# Mutating a minibinder against a MobA-like protein

An arginine reaches out from a loop of the target, offering a positive charge beside an exposed strand edge. The target is a MobA-like NTP transferase domain-containing protein from Chloroflexota, and its partner is a 72-residue minibinder.

Target sequence: MEASPVKESIARVAGVILAAGASTRLDGLKQLMTFRRRPLVIHSVETALEGHLDPVVVVVGPEGEAVKNALMHHPVHIVENTEPGRGQSSSVHLGLESVQDQVEAVIFLLADMPLVKPDLLKALVEQHRRSLAPVIAPFAQGKRGNPVLFDRRTFHSLREVKGDQGGRAIFSHYPVVQLEWDDSVLFDVDSEEDLRKMREME

Starting binder: QIEFDPDKYTLNVEKDGDIVFHRIYNPDGKLLFIEEFNDKLGITADETIALFSRMLNISPSDIVVTYSDKNQ

The two are predicted to dock like this:
């Protein structure tokens, strides 16, 4: 293995996949829902890896064994959130804590949005490099979508948020630059109907 | 409604209460970027023009500014 002496000049952007959220309709089973014969979370993880996010962290809930097993051979770090009932902010805190000293920015990805492609992540990173905007998100149909990139200067604010809004709680404190994208940034999977729609978009 | 110059990009400034939207449209009227911020942050149209002219690789003079109000 050969180390490059110039690695430190390359800005690192972490990917944190939030996979601890509850699904009241498909509790536990949402983790087992598949697209193209693979768990939904795997698509988000592979998108992060193909988007050159480094490190890649997956925050799982207390019953995340299926997710851990599916990720056994992926080069990711798994963080367990034992109290996801405190809202999405607790998963954001845990994921951020695991990466904040290593990176210039973090992208939070949702495990239930498997249509997001590596090209979006690359566009968010490039936008960050060019502008150093503190918060960068996609939009489609006039609506802010996911995933969202947060510059390191926002990390202290992210550590202070509470409740179920996660990173959105800090949007009033920072400008949010949004770039136009396709509808993949708005599409999350909660039901069999959503899976059917997703298969038709192929 | 926003009138678009066929030869220029448009920065539309809209204030909705405490929130300001800086929207960048191409000459055809397609919305490309939104910069959303609390008015207290004081980001000016000129600062946004400087940012997006670099990102779009165009002259700042190729971006015209328009203003709208949510209540109009």
């Amino acid at each position: 293995m050969e180390a490059s002496p110039v690695k430190e000049s390359i800005a690192r952007v972490a990917g944190v996949i939030l996979a601890a959220g509850a699904s009241t309709r498909l509790d536990g089973l949402k983790q087992l829902m598949t697209f193209r014969r693979r768990p939904l979370v795997i698509h988000s993880v592979e998108t992060a890896l193909e988007g050159h996010l480094d490190p890649v962290v997956v925050v799982v809930g207390p019953e995340g064994e299926a997710v851990k097993n599916a990720l056994m051979h992926h080069p990711v770090h798994i963080v367990e959130n034992t109290e996801p009932g405190r809202g999405q902010s607790s998963s954001v805190h845990l994921g951020l804590e695991s990466v904040q000293d290593q990176v210039e920015a973090v992208i939070f990805l949702l495990a239930d949005m498997p249509l997001v492609k590596p090209d979006l992540l690359k566009a968010l990173v490039e936008q960050h490099r060019r502008s150093l905007a503190p918060v960068i998100a996609p939009f489609a149909q006039g609506k802010r979508g996911n995933p969202v990139l947060f510059d390191r200067r926002t990390f202290h604010s992210l550590r202070e948020v509470k409740g179920d809004q996660g990173g959105r709680a800090i949007f009033s404190h920072y400008p949010v630059v949004q770039l136009e994208w396709d509808d993949s940034v708005l599409f999350d999977v909660d039901s069999e109907e959503d899976l059917r729609k997703m298969r038709e978009m192929e | 409604q926003i009138e678009f110059d066929p030869d220029k990009y448009t920065l539309n400034v809209e204030k909705d209460g405490d929130i300001v939207f800086h929207r960048i449209y191409n000459p055809d009227g397609k919305l490309l970027f939104i910069e959303e911020f609390n008015d207290k942050l004081g980001i000016t149209a000129d600062e946004t023009i400087a940012l997006f002219s670099r990102m779009l690789n165009i002259s700042p003079s190729d971006i015209v500014v328009t203003y709208s109000d949510k209540n109009q």

That arginine is Arg144. The binder's third strand pairs with the target's strand from Val176 to Glu180, while its helix lies against the target's Gln127, Arg130 and Ser131. All structures and binding changes here come from a model's assessment of each variant, and none is measured. Each mutation is made in the running best binder, initially the starting design.

## Ile34Met

Q: True or false: the Ile34Met variant would outperform the running best in binding the target.

A: False, it is predicted to underperform badly. Ile34, on the third strand, rests against the target's Phe139 and Gln178 and shares a backbone hydrogen bond with the latter. With methionine, the binder has no reliable placement. A flexible side chain may support the strand less well than a β-branched one.

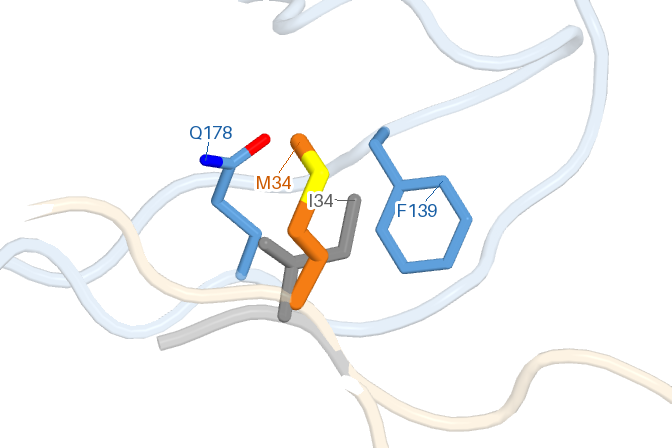
Ile34Met overlaid on the earlier pose, with the old side chain gray, the new one orange and the target's Phe139 and Gln178 blue. Here and below, any dashes link polar atoms that lie close in one sampled model; a bond that most other predictions lack is treated as absent in the text.

## Leu31His

Q: Give me a call on Leu31His: keep, cut, or indifferent?

A: Cut; predicted binding worsens sharply. Leu31, in the loop before the third strand, lies against the target's Phe139. Histidine leaves the docking uncertain, perhaps because a polar ring covers that hydrophobic surface poorly.

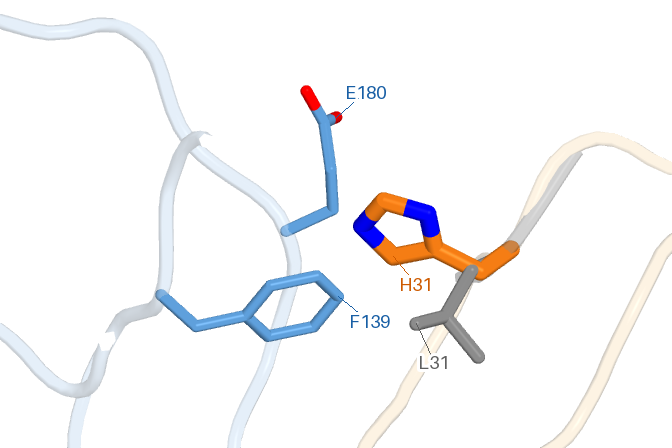
Leu31His overlaid on the earlier pose, with the target's Phe139 and Glu180.

## Leu32Glu

Q: Could you say whether the binder attaches better after Leu32Glu?

A: Yes, it is predicted to attach far better, and this variant becomes the running best. Both residues make the same backbone hydrogen bond from the third strand to the target's Glu180. Elsewhere, the binder's Arg54 gains a hydrogen bond to the backbone of the target's Arg130. Glutamate may suit a position that needs no hydrophobic contact with the target, but the local contacts do not explain so large a gain.

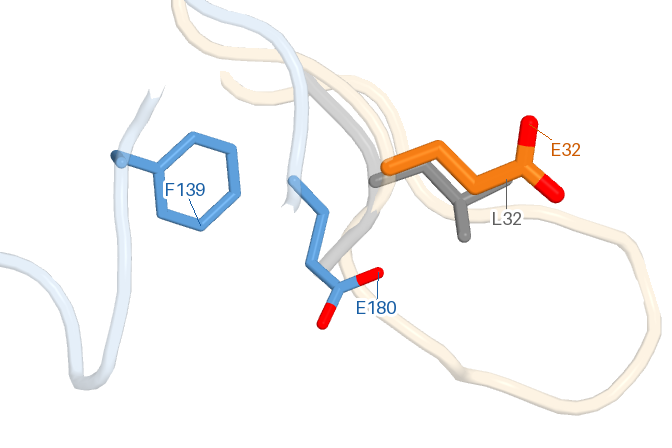
Leu32Glu with the target's Phe139 and Glu180.

## Asn38Lys

Q: True or false: Asn38Lys would bind better than the running best.

A: False, it is expected to bind far worse. Asn38, late in the third strand, only grazes the target's Ser172, yet with lysine no dependable complex emerges. Such a faint contact does not account for the drop.

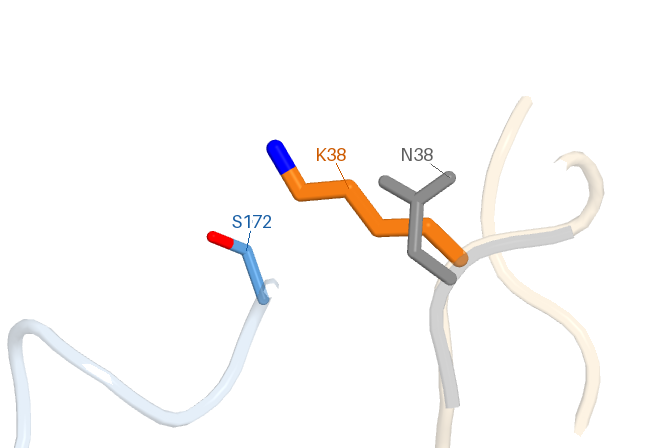
Asn38Lys overlaid on the earlier pose, with the target's Ser172.

## Asn57Leu

Q: What is your call on Asn57Leu: keep, cut, or indifferent?

A: Cut; computed binding falls steeply. Asn57 sits in a loop with no lasting target contact, and the leucine variant cannot be placed with confidence. Asparagine adopts turn geometries that leucine tolerates poorly, so the cause may lie in the binder's own fold.

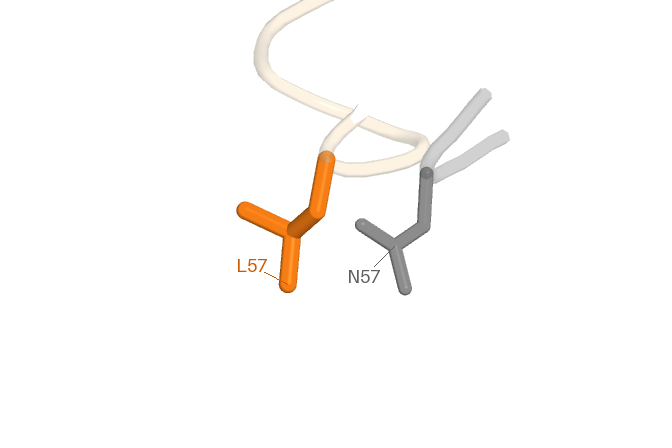
Asn57Leu, with no target residue near enough to draw.

## Phe52Leu

Q: Would you say the binder holds the target better after Phe52Leu?

A: No, it is predicted to hold far less well. Phe52 reaches from the binder's helix to the target's Val177, whereas leucine makes no consistent contact. The binder's Phe33, Glu35 and Met55 pick up contacts with the target's Val177, Pro175 and Arg130, respectively. However, its Lys30 and Glu32 lose their bonds to the target's Glu180, and its Leu31 leaves the target's Phe139. The large ring probably keeps the binder seated along the whole site.

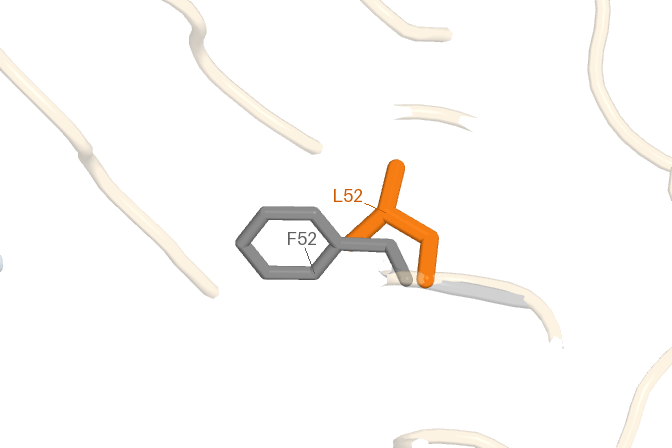
Phe52Leu with the old binder overlaid on the new pose and no target residue near enough to draw.

## Glu36Asn

Q: True or false: the Glu36Asn variant would beat the running best.

A: False, its modelled binding is much poorer. Glu36, on the third strand, forms a salt bridge with the target's Arg144, a hydrogen bond to its Gln178 and a backbone hydrogen bond with its Val176. Asparagine gives no trustworthy pose, plausibly because it lacks both the charge and the reach to engage the arginine.

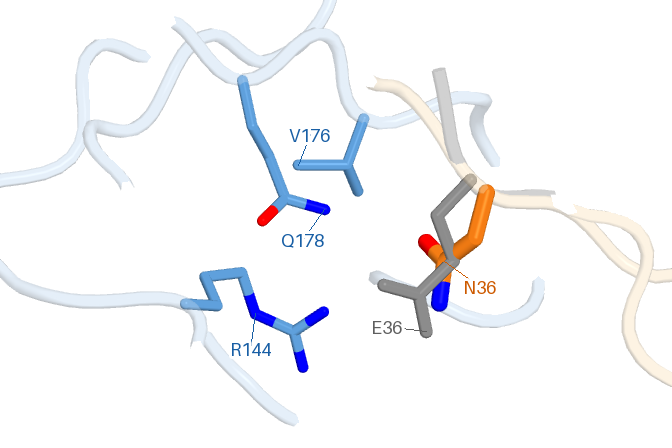
Glu36Asn overlaid on the earlier pose, with the target's Arg144, Val176 and Gln178.

## Ile34Val

Q: Keep, cut, or indifferent: where does Ile34Val land?

A: Cut; predicted binding is much weaker. Valine retains the backbone bond and packing with the target's Gln178 but no longer reaches its Phe139. Since valine is also β-branched, branching alone seems insufficient. Taken with methionine, this suggests that the position needs both the length and the shape of isoleucine.

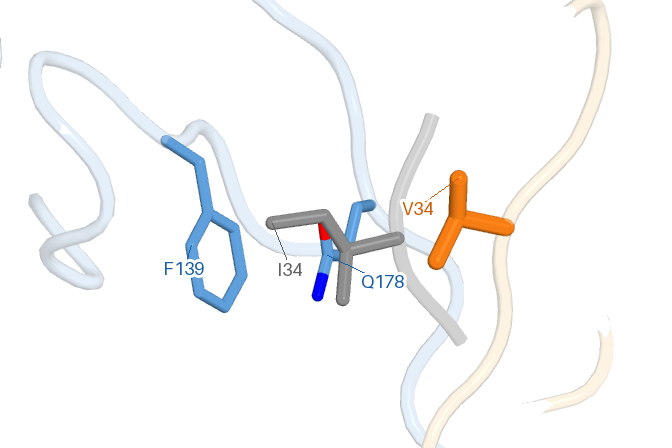
Ile34Val with the target's Phe139 and Gln178.

## Glu35Leu

Q: Could you tell me whether Glu35Leu helps the binder attach?

A: Yes, it is predicted to attach better, and Leu32Glu/Glu35Leu becomes the running best. On the third strand, Glu35 sets a charged side chain against the target's nonpolar Val177. Leucine contacts both that valine and the target's Pro175, which is likely a better chemical match, and the binder's Met55 now reaches the valine too. The gain comes even though the binder's Lys30 and Glu32 lose their bonds to the target's Glu180, and its Ile34 loses packing against the target's Gln178.

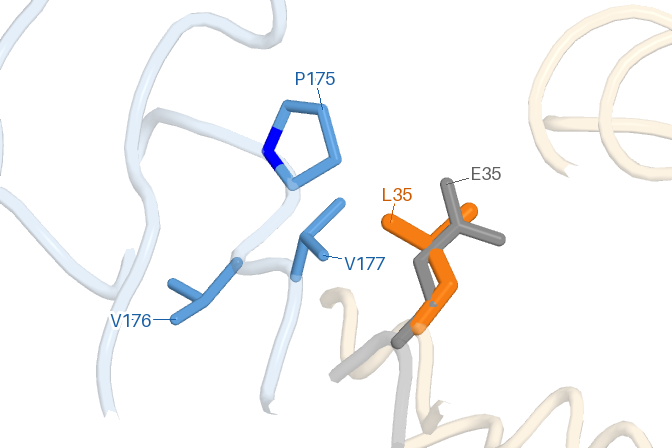
Glu35Leu with the target's Pro175, Val176 and Val177.

## Asn38Lys on Leu32Glu/Glu35Leu

Q: True or false: with Leu35 in the binder, Asn38Lys would outperform the running best.

A: False, the two are predicted to roughly tie, so Asn38 stays. Lysine makes fuller contact with the target's Ser172, and the binder's Lys30 regains its salt bridge to the target's Glu180. The same mutation is very costly without Glu35Leu, which suggests that the leucine makes the interface more tolerant.

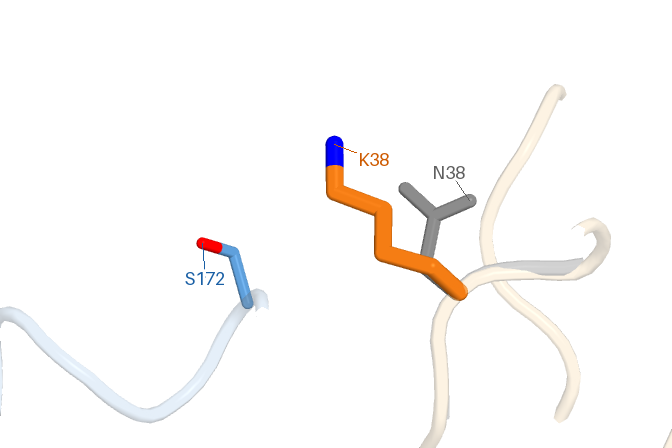
Asn38Lys with the target's Ser172.

## Glu36Lys

Q: Give me a call on Glu36Lys: keep, cut, or indifferent?

A: Cut; expected binding worsens greatly. The glutamate that pairs with the target's Arg144 gives way to a positive charge, and the binder finds no convincing position. Repulsion probably adds to the cost of removing the salt bridge.

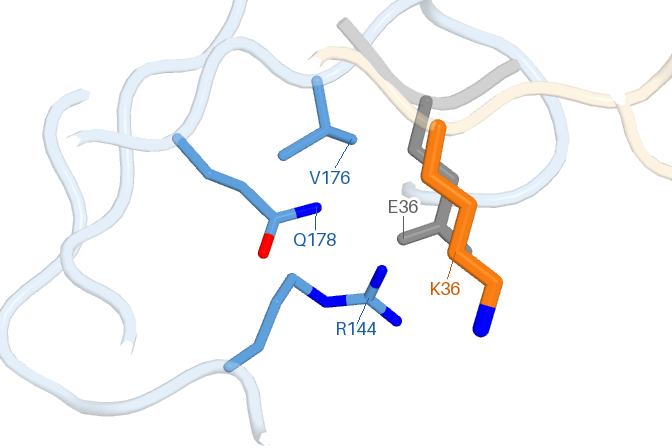
Glu36Lys overlaid on the earlier pose, with the target's Arg144, Val176 and Gln178.

## Asn38Leu

Q: Could you say whether attachment improves with Asn38Leu?

A: No, it is modelled about as before, and the mutation is dropped. Leucine settles against the target's Ser172, which asparagine only brushes. As with lysine, more contact with this small polar residue seems to add little.

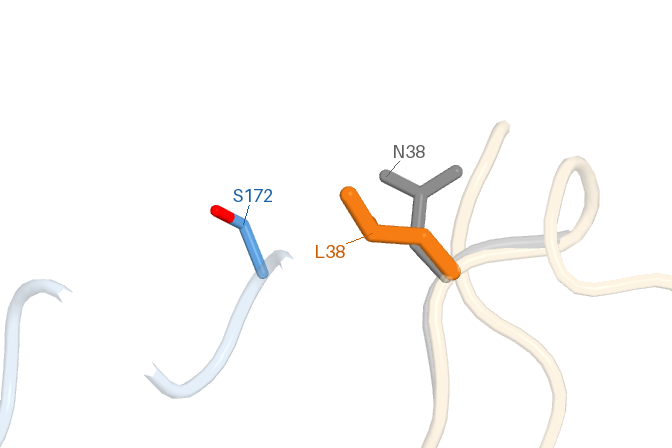
Asn38Leu with the target's Ser172.

## Leu51Gly

Q: True or false: Leu51Gly would outdo the running best.

A: False, it is predicted to fall far behind. Leu51, on the binder's helix, leans on the target's Ser131, and glycine gives up that contact. The binder's Met55 shifts from the target's Gln127 and Val177 toward its Arg130. Restored contacts from the binder's Lys30 and Ile34 to the target's Glu180 and Gln178 do not compensate. Glycine may also loosen the helix.

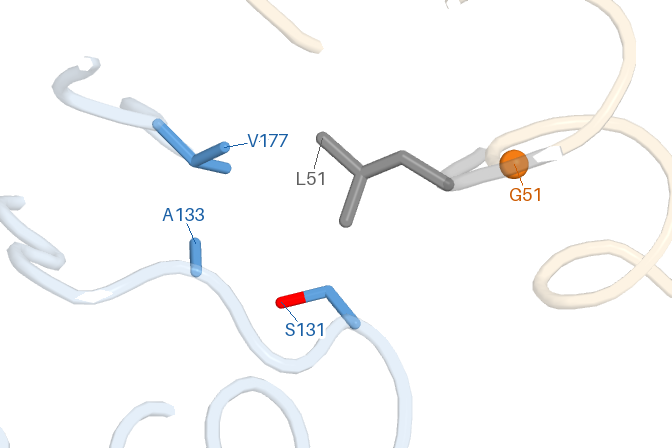
Leu51Gly with the target's Ser131, Ala133 and Val177.

## Glu36Leu

Q: How would you call Glu36Leu: keep, cut, or indifferent?

A: Cut; computed binding drops heavily, and the docking is unresolved. Leucine's side chain can neither pair with the target's Arg144 nor hydrogen-bond to its Gln178. Polar, positive and hydrophobic replacements all fare badly, pointing to glutamate's carboxylate as the likely requirement.

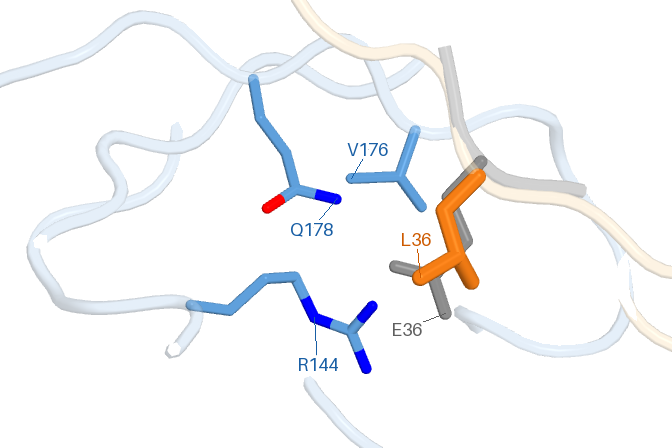
Glu36Leu overlaid on the earlier pose, with the target's Arg144, Val176 and Gln178.

## Arg23Lys

Q: Would you kindly say whether the binder attaches better after Arg23Lys?

A: No, predicted attachment is about the same, so Arg23 stays. On the binder's second strand, neither residue keeps up a target contact, and the exchange preserves the positive charge.

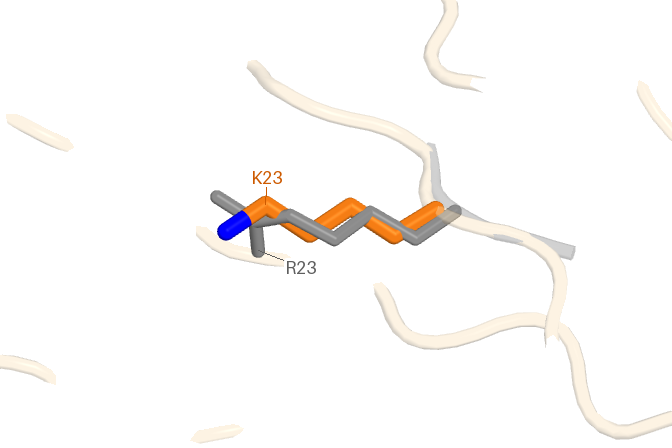
Arg23Lys, with no target residue near enough to draw.

## Leu51Ser

Q: True or false: the Leu51Ser variant would surpass the running best.

A: False, it is expected to underperform. Serine loses leucine's contact with the target's Ser131. The binder's Phe33 and Met55 both leave the target's Gln127, and the methionine also trades the target's Ser131 for its Arg130. As with glycine, the binder's Lys30 and Ile34 regain contacts. The penalty is milder than glycine's, but both suggest a need for hydrophobic bulk here.

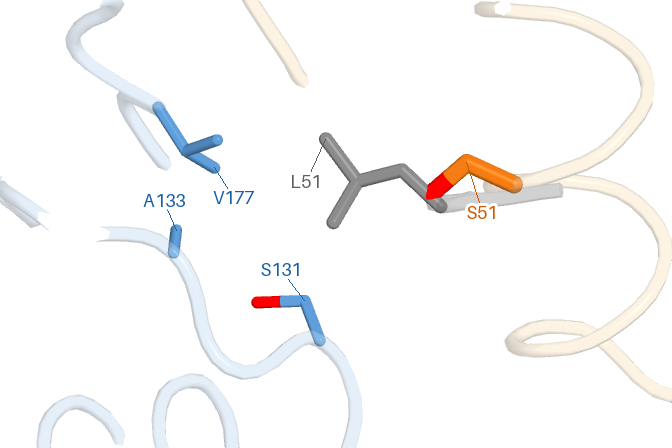
Leu51Ser with the target's Ser131, Ala133 and Val177.

## Ala45Pro

Q: Your call on Ala45Pro: keep, cut, or indifferent?

A: Indifferent; predicted binding is flat, and Ala45 remains. Neither residue engages the target consistently. Proline often breaks helices, but this position lies near the start of the binder's helix, where it is probably easier to accommodate.

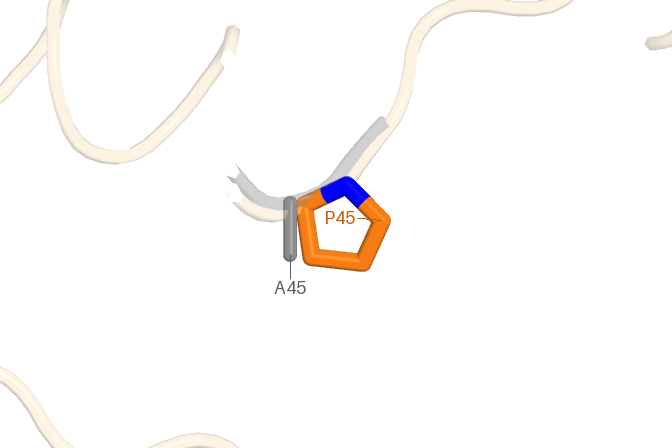
Ala45Pro, with no target residue near enough to draw.

## Arg54Lys

Q: Could you say whether Arg54Lys makes the binder attach better?

A: No, computed attachment is about as before, and Arg54 is retained. In the running best, this helix residue only skims the target's Arg130 and Ser131, and lysine skims just the former. Keeping the charge at such a marginal contact appears to change little.

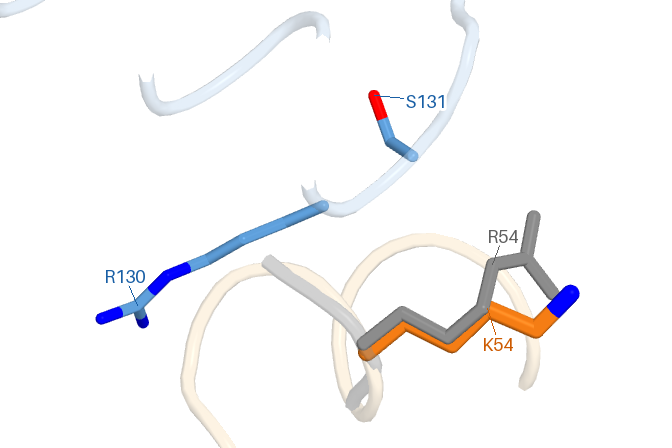
Arg54Lys with the target's Arg130 and Ser131.

## The resulting design

The overall best is Leu32Glu/Glu35Leu, with a confidently modelled interface and far better predicted binding than the start.

Final binder: QIEFDPDKYTLNVEKDGDIVFHRIYNPDGKLEFILEFNDKLGITADETIALFSRMLNISPSDIVVTYSDKNQ

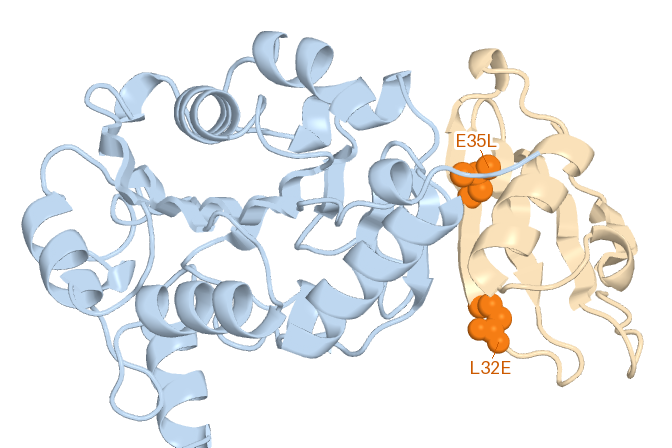
The whole final complex, with the target pale blue, the binder pale orange and the side chains changed by Leu32Glu/Glu35Leu as orange spheres.

## What this target wants from a binder

The predictions favor a binder strand that pairs with the backbone of the target's Val176 and Gln178 and presents Glu36 to the target's Arg144. They favor hydrophobic cover around that pairing: the binder's Leu31 and Ile34 on the target's Phe139, and its Leu35 on the target's Pro175 and Val177. Glutamate is preferred to leucine at binder position 32, for reasons the contacts leave unclear.

On the binder's helix, the predictions favor bulky Leu51 against the target's Ser131 and an aromatic ring at position 52. The binder's Phe33, Phe37, Leu41, Ile43 and Met55 supply further nonpolar contacts, although no variant tests them.

The changes to avoid in the binder are removing the negative charge at 36, reshaping Ile34, placing histidine at 31, shrinking 51 or 52, and putting leucine in the loop at 57. The substitutions tried at 23, 38, 45 and 54 offer no predicted gain, and lysine at 38 is tolerated only with Leu35 in place.